Q: The target is a YhcH/YjgK/YiaL family protein from Eubacteriales.

Target sequence: MFFTNIDLAQKYNYLNEKFLAAYEWLKNTDLKSLPAGRYEIIGSDVVANVHEYTTLKIEEKLFEAHDKFFDIQCLVEGVELFGICNRDGLKVNEARPENDIILYEKPEIYGHVILYPGDFIVVAPEDAHMPGCCLDAPAEAKKVVVKVRV

Starting minibinder: VNLAAMSEEERKELFEEIVRFIETVGTISGEKRDLMLKVAKHARAAYEFGDEDYFYVILRVLDRMAARQ

Predicted starting complex, target first:
Amino acid sequence: MFFTNIDLAQKYNYLNEKFLAAYEWLKNTDLKSLPAGRYEIIGSDVVANVHEYTTLKIEEKLFEAHDKFFDIQCLVEGVELFGICNRDGLKVNEARPENDIILYEKPEIYGHVILYPGDFIVVAPEDAHMPGCCLDAPAEAKKVVVKVRV
Amino acid sequence: VNLAAMSEEERKELFEEIVRFIETVGTISGEKRDLMLKVAKHARAAYEFGDEDYFYVILRVLDRMAARQ
Repeated sequence: MFFTNIDLAQKYNYLNEKFLAAYEWLKNTDLKSLPAGRYEIIGSDVVANVHEYTTLKIEEKLFEAHDKFFDIQCLVEGVELFGICNRDGLKVNEARPENDIILYEKPEIYGHVILYPGDFIVVAPEDAHMPGCCLDAPAEAKKVVVKVRV
Repeated sequence: VNLAAMSEEERKELFEEIVRFIETVGTISGEKRDLMLKVAKHARAAYEFGDEDYFYVILRVLDRMAARQ
């Protein structure tokens, strides 16, 4: 699946050397055994953050976006509902450019995908996303978030 | 508060204060309190290994959870 605006179709190469390094690392690492932590794949340009966390109800969450990095979010254990929409036209809740994060209020209508173990999604700077949501009730999960520098 | 500018001791004190607040607020139910403590520990872990954007997002989640009693 490739889900984006047609005007962005050729903007990014999701198979460039940074992305290929990230995919190779994800495929060749025993992610279930890997401790939560930060792992540099290519210095600060490609970094894996391994999270052990609890999924939360949607009402506790906001949409977020990043200007300087793509996210590759790969679920390792559990199940996650992952909110998706284009950031264009969203109402800013809070911006913290020093941390490369903008939080948005939820729009009235938006999409979701469900991540099962082994599933991943790539989000560009233009993609607002609301990760870490539970399907039913809060549950334990593990994922890898690979940050790829734009 | 600029988390990146905080010393290691200031960060430890902040996390201990957050945990103490969650444990002592009498209006938060036991189930929600236990969940918030898990979330706070995950936020601390993320900060300790250098994922500051995730940590900041999770602090805002805790703030929203506290406000929604």

A: Every structure and binding effect discussed here is a computed prediction, not a measurement.

Q: What does the binder mutation V25->S do?

A: V25->S scores above the starting design and becomes the current lead. Neither valine nor serine keeps a contact with the target from this loop position, so the effect is presumably indirect. The backbone of binder L3 gains a hydrogen bond to target E94, and that of binder A4 bonds to target E94 and R96. Meanwhile, binder H42 leaves target T54, and binder R64 loses its bonds to the target backbone at E59 and E60.

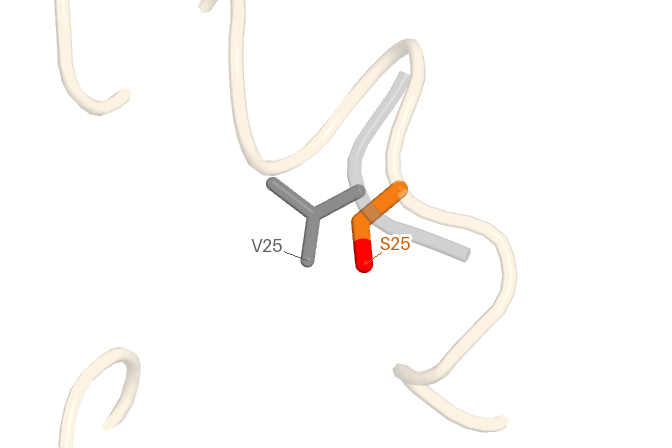
V25->S, with the old side chain gray and the new one orange; target residues, blue in close-ups, are too distant to appear here. These views use one predicted model apiece and draw its polar contacts as dashes; only those that persist from model to model count as bonds in the text.

Q: What about M65->A, in helix 3?

A: M65->A comes out behind in the prediction, so methionine stays. Its long side chain rests against target E60, whereas alanine makes no lasting contact. Hydrogen bonds from binder L3, A4 and H42 to the target also disappear, so the cost may reflect both lost packing and small shifts elsewhere.

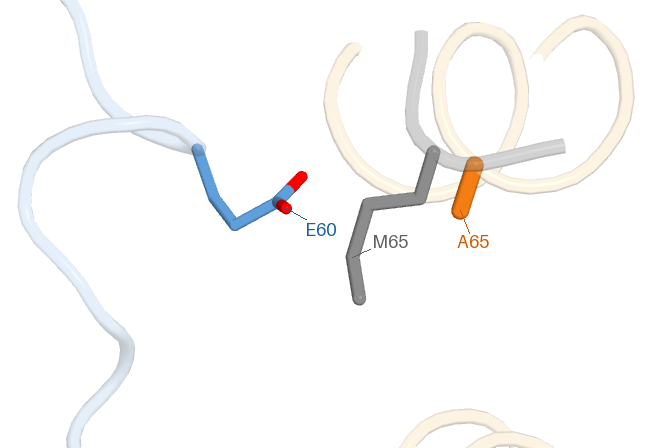
M65->A, shown with target E60.

Q: How does Y54->E fare in the same helix?

A: With Y54->E the modelled interaction gets much stronger, and this variant becomes the current lead. Both side chains lie against target H51, and glutamate brings a like charge near target E64, so the local contacts do not explain the gain. The smaller residue may let its neighbours settle differently: binder H42 now hydrogen-bonds to target H51, binder D53 meets target I101, and binder R64 regains its bond to the backbone of target E59. The backbone bonds from binder L3 and A4 are lost.

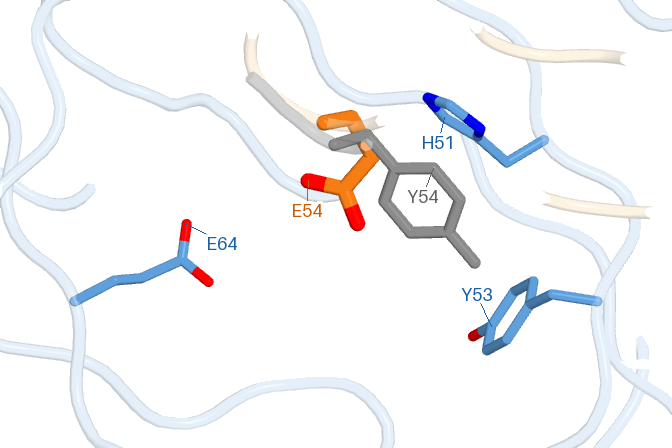
Y54->E among target H51, Y53 and E64.

Q: And V39->W, in helix 2?

A: V39->W scores far below the current lead and is dropped. Valine makes a compact hydrophobic contact with target L56. Tryptophan keeps that contact, reaches target T54 and hydrogen-bonds to its backbone. However, binder H42 loses its bond to target H51, and binder F49 and D51 lose packing against target N49 and H51, respectively. The bulky ring probably gains its own contacts by disturbing the fit farther along.

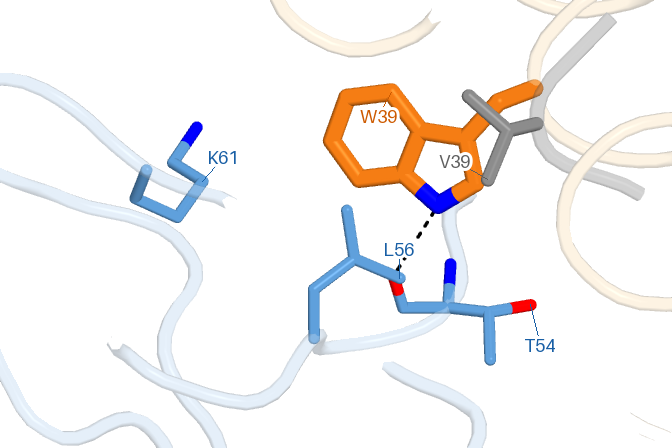
V39->W beside target T54, L56 and K61.

Q: What happens with R11->L, in helix 1?

A: R11->L is predicted to be strongly beneficial and joins the current lead. Arginine has no stable target contact, and leucine only grazes target R96. Around it, the backbones of binder A4 and M6 gain hydrogen bonds to that same R96, and binder E52 gains one to target N99, though a few contacts elsewhere lapse. One plausible reading is that removing a positive charge lets this end of the binder sit more comfortably against the target's arginine.

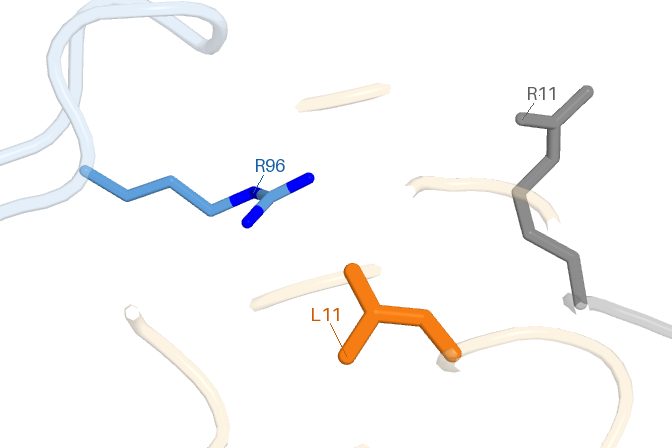
R11->L near target R96, with the old binder laid onto the new pose.

Q: What does the charge reversal E52->R do?

A: E52->R is predicted to be neutral, and glutamate is kept. The hydrogen bond from this helix 3 position to target N99 gives way to a glancing contact. Binder D53 picks up a bond to that asparagine, perhaps compensating, while losing its salt bridge to target K147.

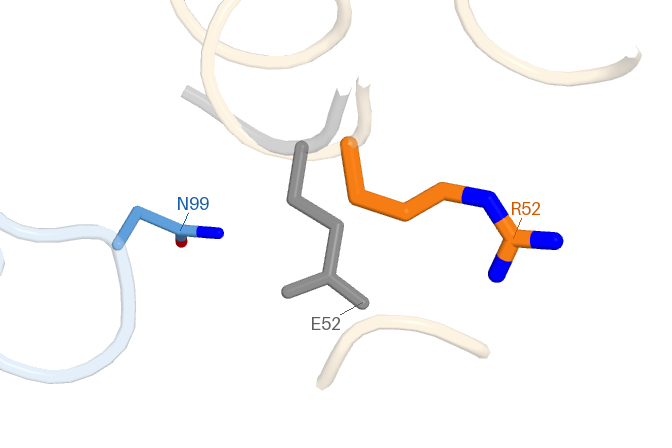
E52->R next to target N99.

Q: How about D51->V, in the loop before helix 3?

A: The modelled interaction gets weaker with D51->V, so aspartate remains. It sits against target N49 and H51 and hydrogen-bonds to both. Valine's side chain cannot form those bonds and touches only N49. Binder F49 also comes away from target R38, N49 and H51, suggesting that the aspartate helps hold this nearby aromatic ring in place.

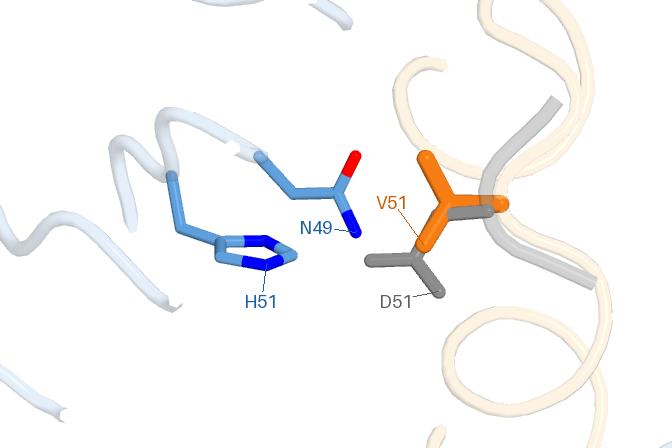
D51->V with target N49 and H51.

Q: Where does Y56->D, in helix 3, come out?

A: Y56->D comes out far behind in the prediction and is not retained. Tyrosine hydrogen-bonds to target E94 and lies against target E94, R96 and I101. Aspartate trades all this for a salt bridge to target R96 and a hydrogen bond to target N99, while binder A4, M6 and E52 lose their bonds to those two residues. A complementary charge seems a poor substitute for the ring's broad packing surface.

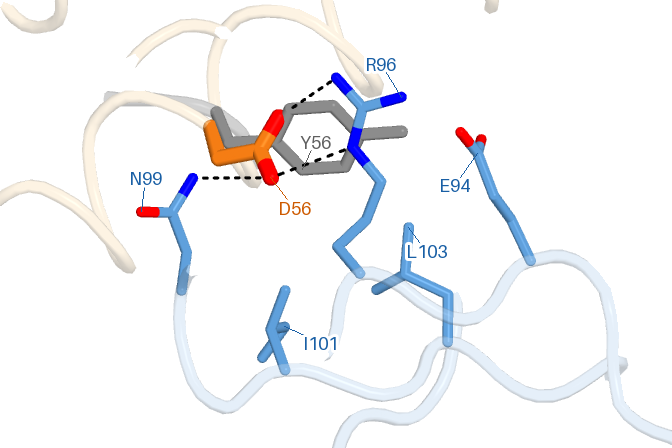
Y56->D surrounded by target E94, R96, N99, I101 and L103.

Q: What is the effect of S7->P, just before helix 1?

A: S7->P scores about level with the current lead, which keeps serine. Both residues merely brush target R96, and no other contacts change. The loop apparently accommodates proline's more rigid backbone without benefiting from it.

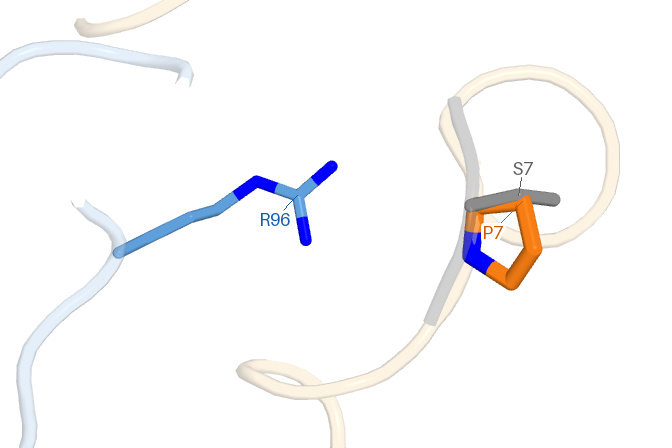
S7->P near target R96.

Q: And Y56->K, back in helix 3?

A: Y56->K is predicted to be strongly deleterious, so tyrosine stays. The model gives no reliable placement for this variant, leaving its contacts unknown. Since both charges fare badly here, the likely common cause is losing tyrosine's fit against target E94, R96 and I101.

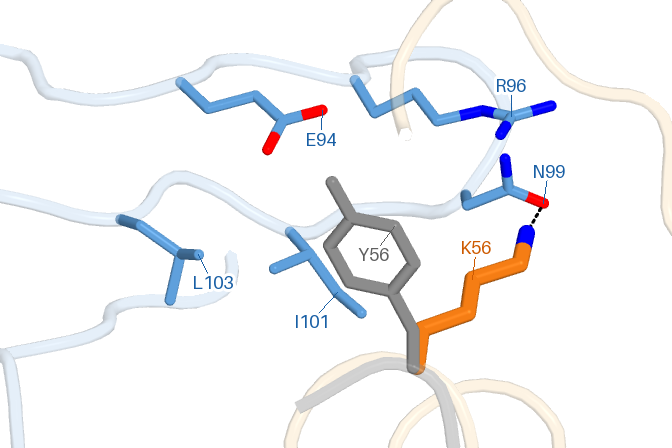
Y56->K with target E94, R96, N99, I101 and L103.

Q: How does A4->Q fare, in the N-terminal loop?

A: This step leaves the modelled interaction essentially unchanged, and alanine is kept. Like alanine, glutamine rests against target E94 and bonds through its backbone to target R96. It adds a hydrogen bond to the backbone of target A95, but binder R60 loses its packing against target L103, which may offset the addition.

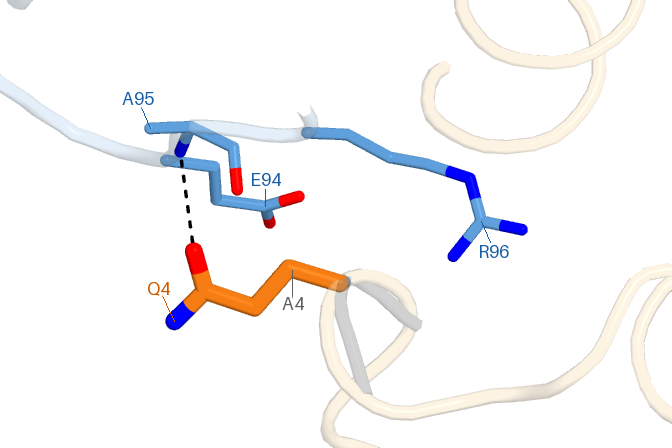
A4->Q alongside target E94, A95 and R96.

Q: What about R64->T, late in helix 3?

A: R64->T comes out roughly even in the prediction and is not carried forward. Although this arginine reaches the target backbone in some earlier variants, it has no persistent contact in the current lead. Threonine has none either, so there seems to be little to lose or gain.

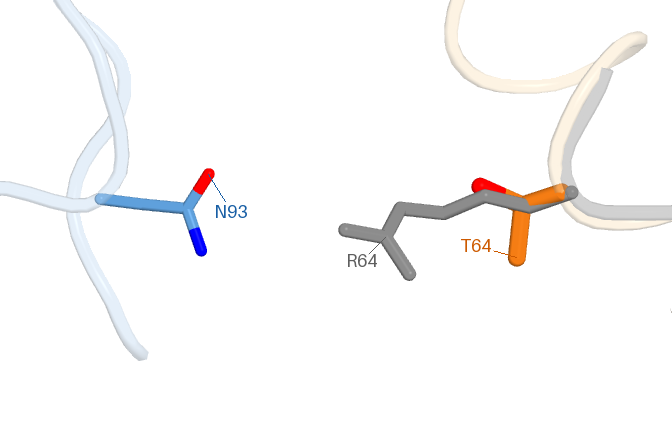
R64->T, shown with target N93.

Q: What does E8->W do in helix 1?

A: E8->W is predicted to be neutral, so glutamate remains. Glutamate only skims target R96 and N99, while tryptophan settles against N99. A large ring on a small polar side chain, probably at the rim of the interface, appears to add little.

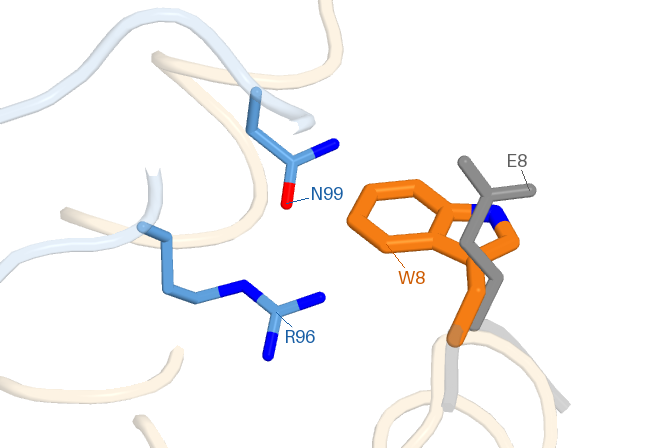
E8->W beside target R96 and N99.

Q: Where does D53->Y, in helix 3, come out?

A: D53->Y scores about the same as the current lead and is set aside. Aspartate forms a salt bridge with target K147, hydrogen-bonds to target H66 and touches target N99. Tyrosine instead bonds to target E64 and lies against target E64, H66, D100 and I101, while binder V57 loses contact with I101. The new packing may roughly repay what is given up.

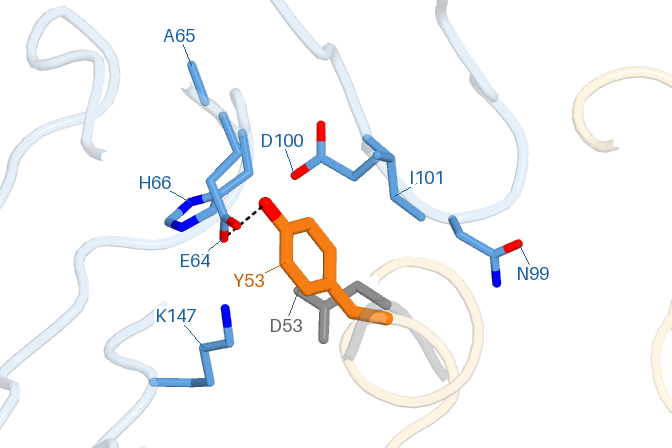
D53->Y among target E64, A65, H66, N99, D100, I101 and K147.

Q: How about A4->S?

A: The modelled interaction holds steady with A4->S, and alanine stays. Serine preserves both the contact with target E94 and the backbone hydrogen bond to target R96. Alanine, glutamine and serine all fare alike, suggesting that side-chain identity matters little here.

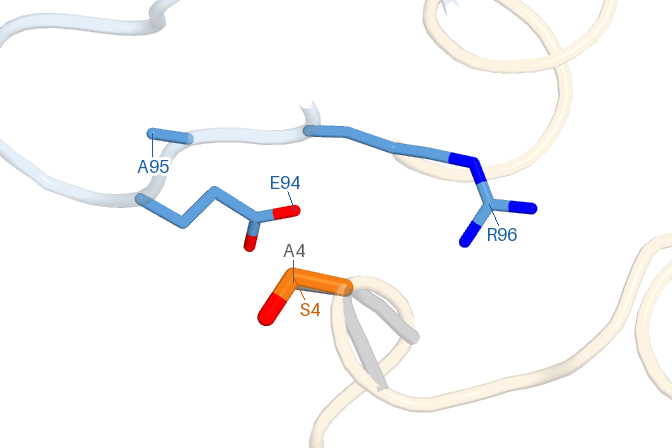
A4->S with target E94, A95 and R96.

Q: What happens with V57->D, in helix 3?

A: V57->D scores below the current lead and is dropped. Valine makes a hydrophobic contact with target I101. Aspartate exchanges it for a salt bridge to target K61, but also sits near the negative charge of target E64. Binder D53 now approaches that glutamate too, in place of binder E54, and the contacts around target N99 rearrange. Lost packing and charge repulsion probably outweigh the new bridge.

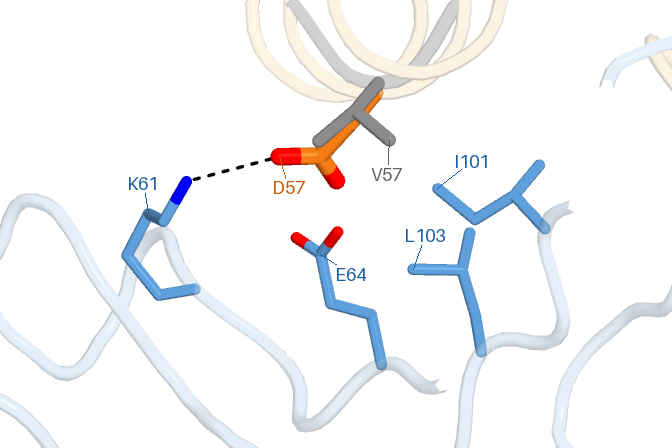
V57->D amid target K61, E64, I101 and L103.

Q: And E52->L?

A: E52->L comes out neither ahead nor behind in the prediction, so glutamate is retained. Leucine cannot make glutamate's hydrogen bond to target N99 and hardly reaches that residue, and binder Y56 loses its packing against target E94. Together with the arginine variant, this suggests that the bond from position 52 is dispensable.

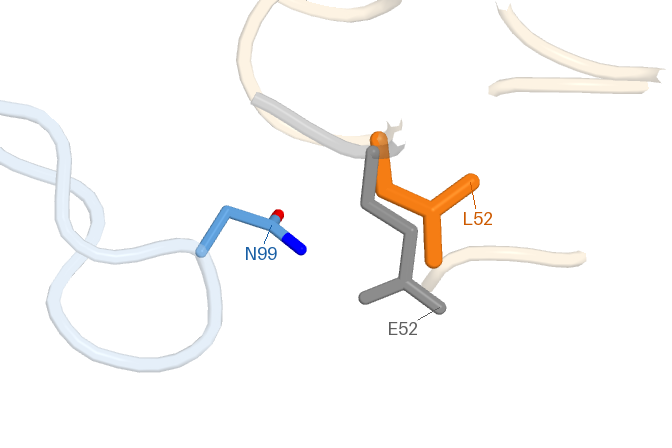
E52->L next to target N99.

Q: What does D53->L do?

A: This step is predicted to be neutral, and aspartate is kept. Leucine gives up the salt bridge to target K147 and the hydrogen bond to target H66, leaning instead on target H66 and I101. Binder E52 also loses its bond to target N99. As with tyrosine, packing seems able to stand in for the aspartate's polar contacts.

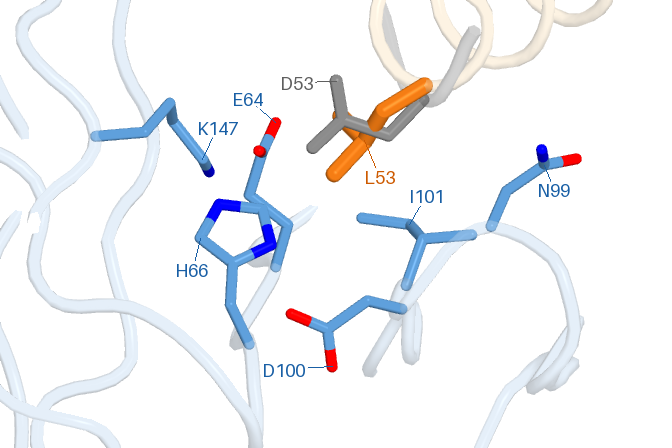
D53->L surrounded by target E64, H66, N99, D100, I101 and K147.

Q: Which design ranks highest overall?

A: The variant carrying V25->S + Y54->E + R11->L scores far above the starting design, and its interface is predicted with confidence.

Its sequence: VNLAAMSEEELKELFEEIVRFIETSGTISGEKRDLMLKVAKHARAAYEFGDEDEFYVILRVLDRMAARQ

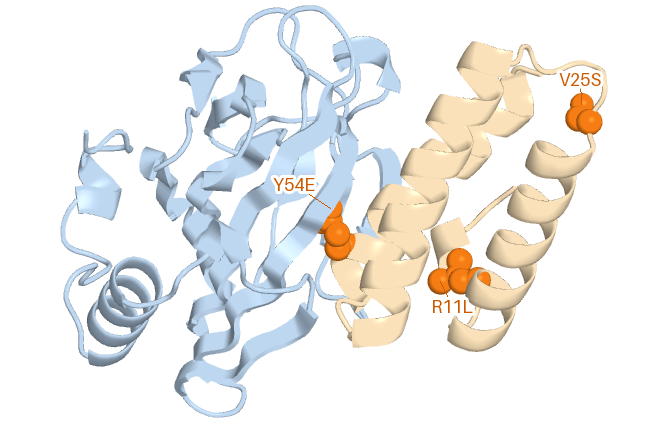
The whole final complex, with the target pale blue, the binder pale orange and the side chains that differ from the start as orange spheres.

Q: What does this target want from a binder?

A: The predictions favor tyrosine at binder position 56, spread across target E94, R96 and I101, and aspartate at 51, hydrogen-bonded to target N49 and H51. They favor compact hydrophobic residues at binder 39 and 57, against target L56 and I101 respectively. Binder F49 covers target A36 to R38, N49 and H51, and binder K38, R60 and R68 form salt bridges with target E140, E94 and E60, though no step varies those four.

Binder L11, S25, E54 and M65 are also preferred over the alternatives tried, probably in part through effects on other contacts. Binder position 53 accepts either polar bonding or hydrophobic packing, and positions 4, 7, 8, 52 and 64 tolerate the mutations made there.

The predictions argue against either charge at binder 56, a bulky ring at 39, a nonpolar residue at 51 and an acid at 57. At 39, 56 and 57, a new hydrogen bond or salt bridge does not appear to repay the loss of a good existing fit.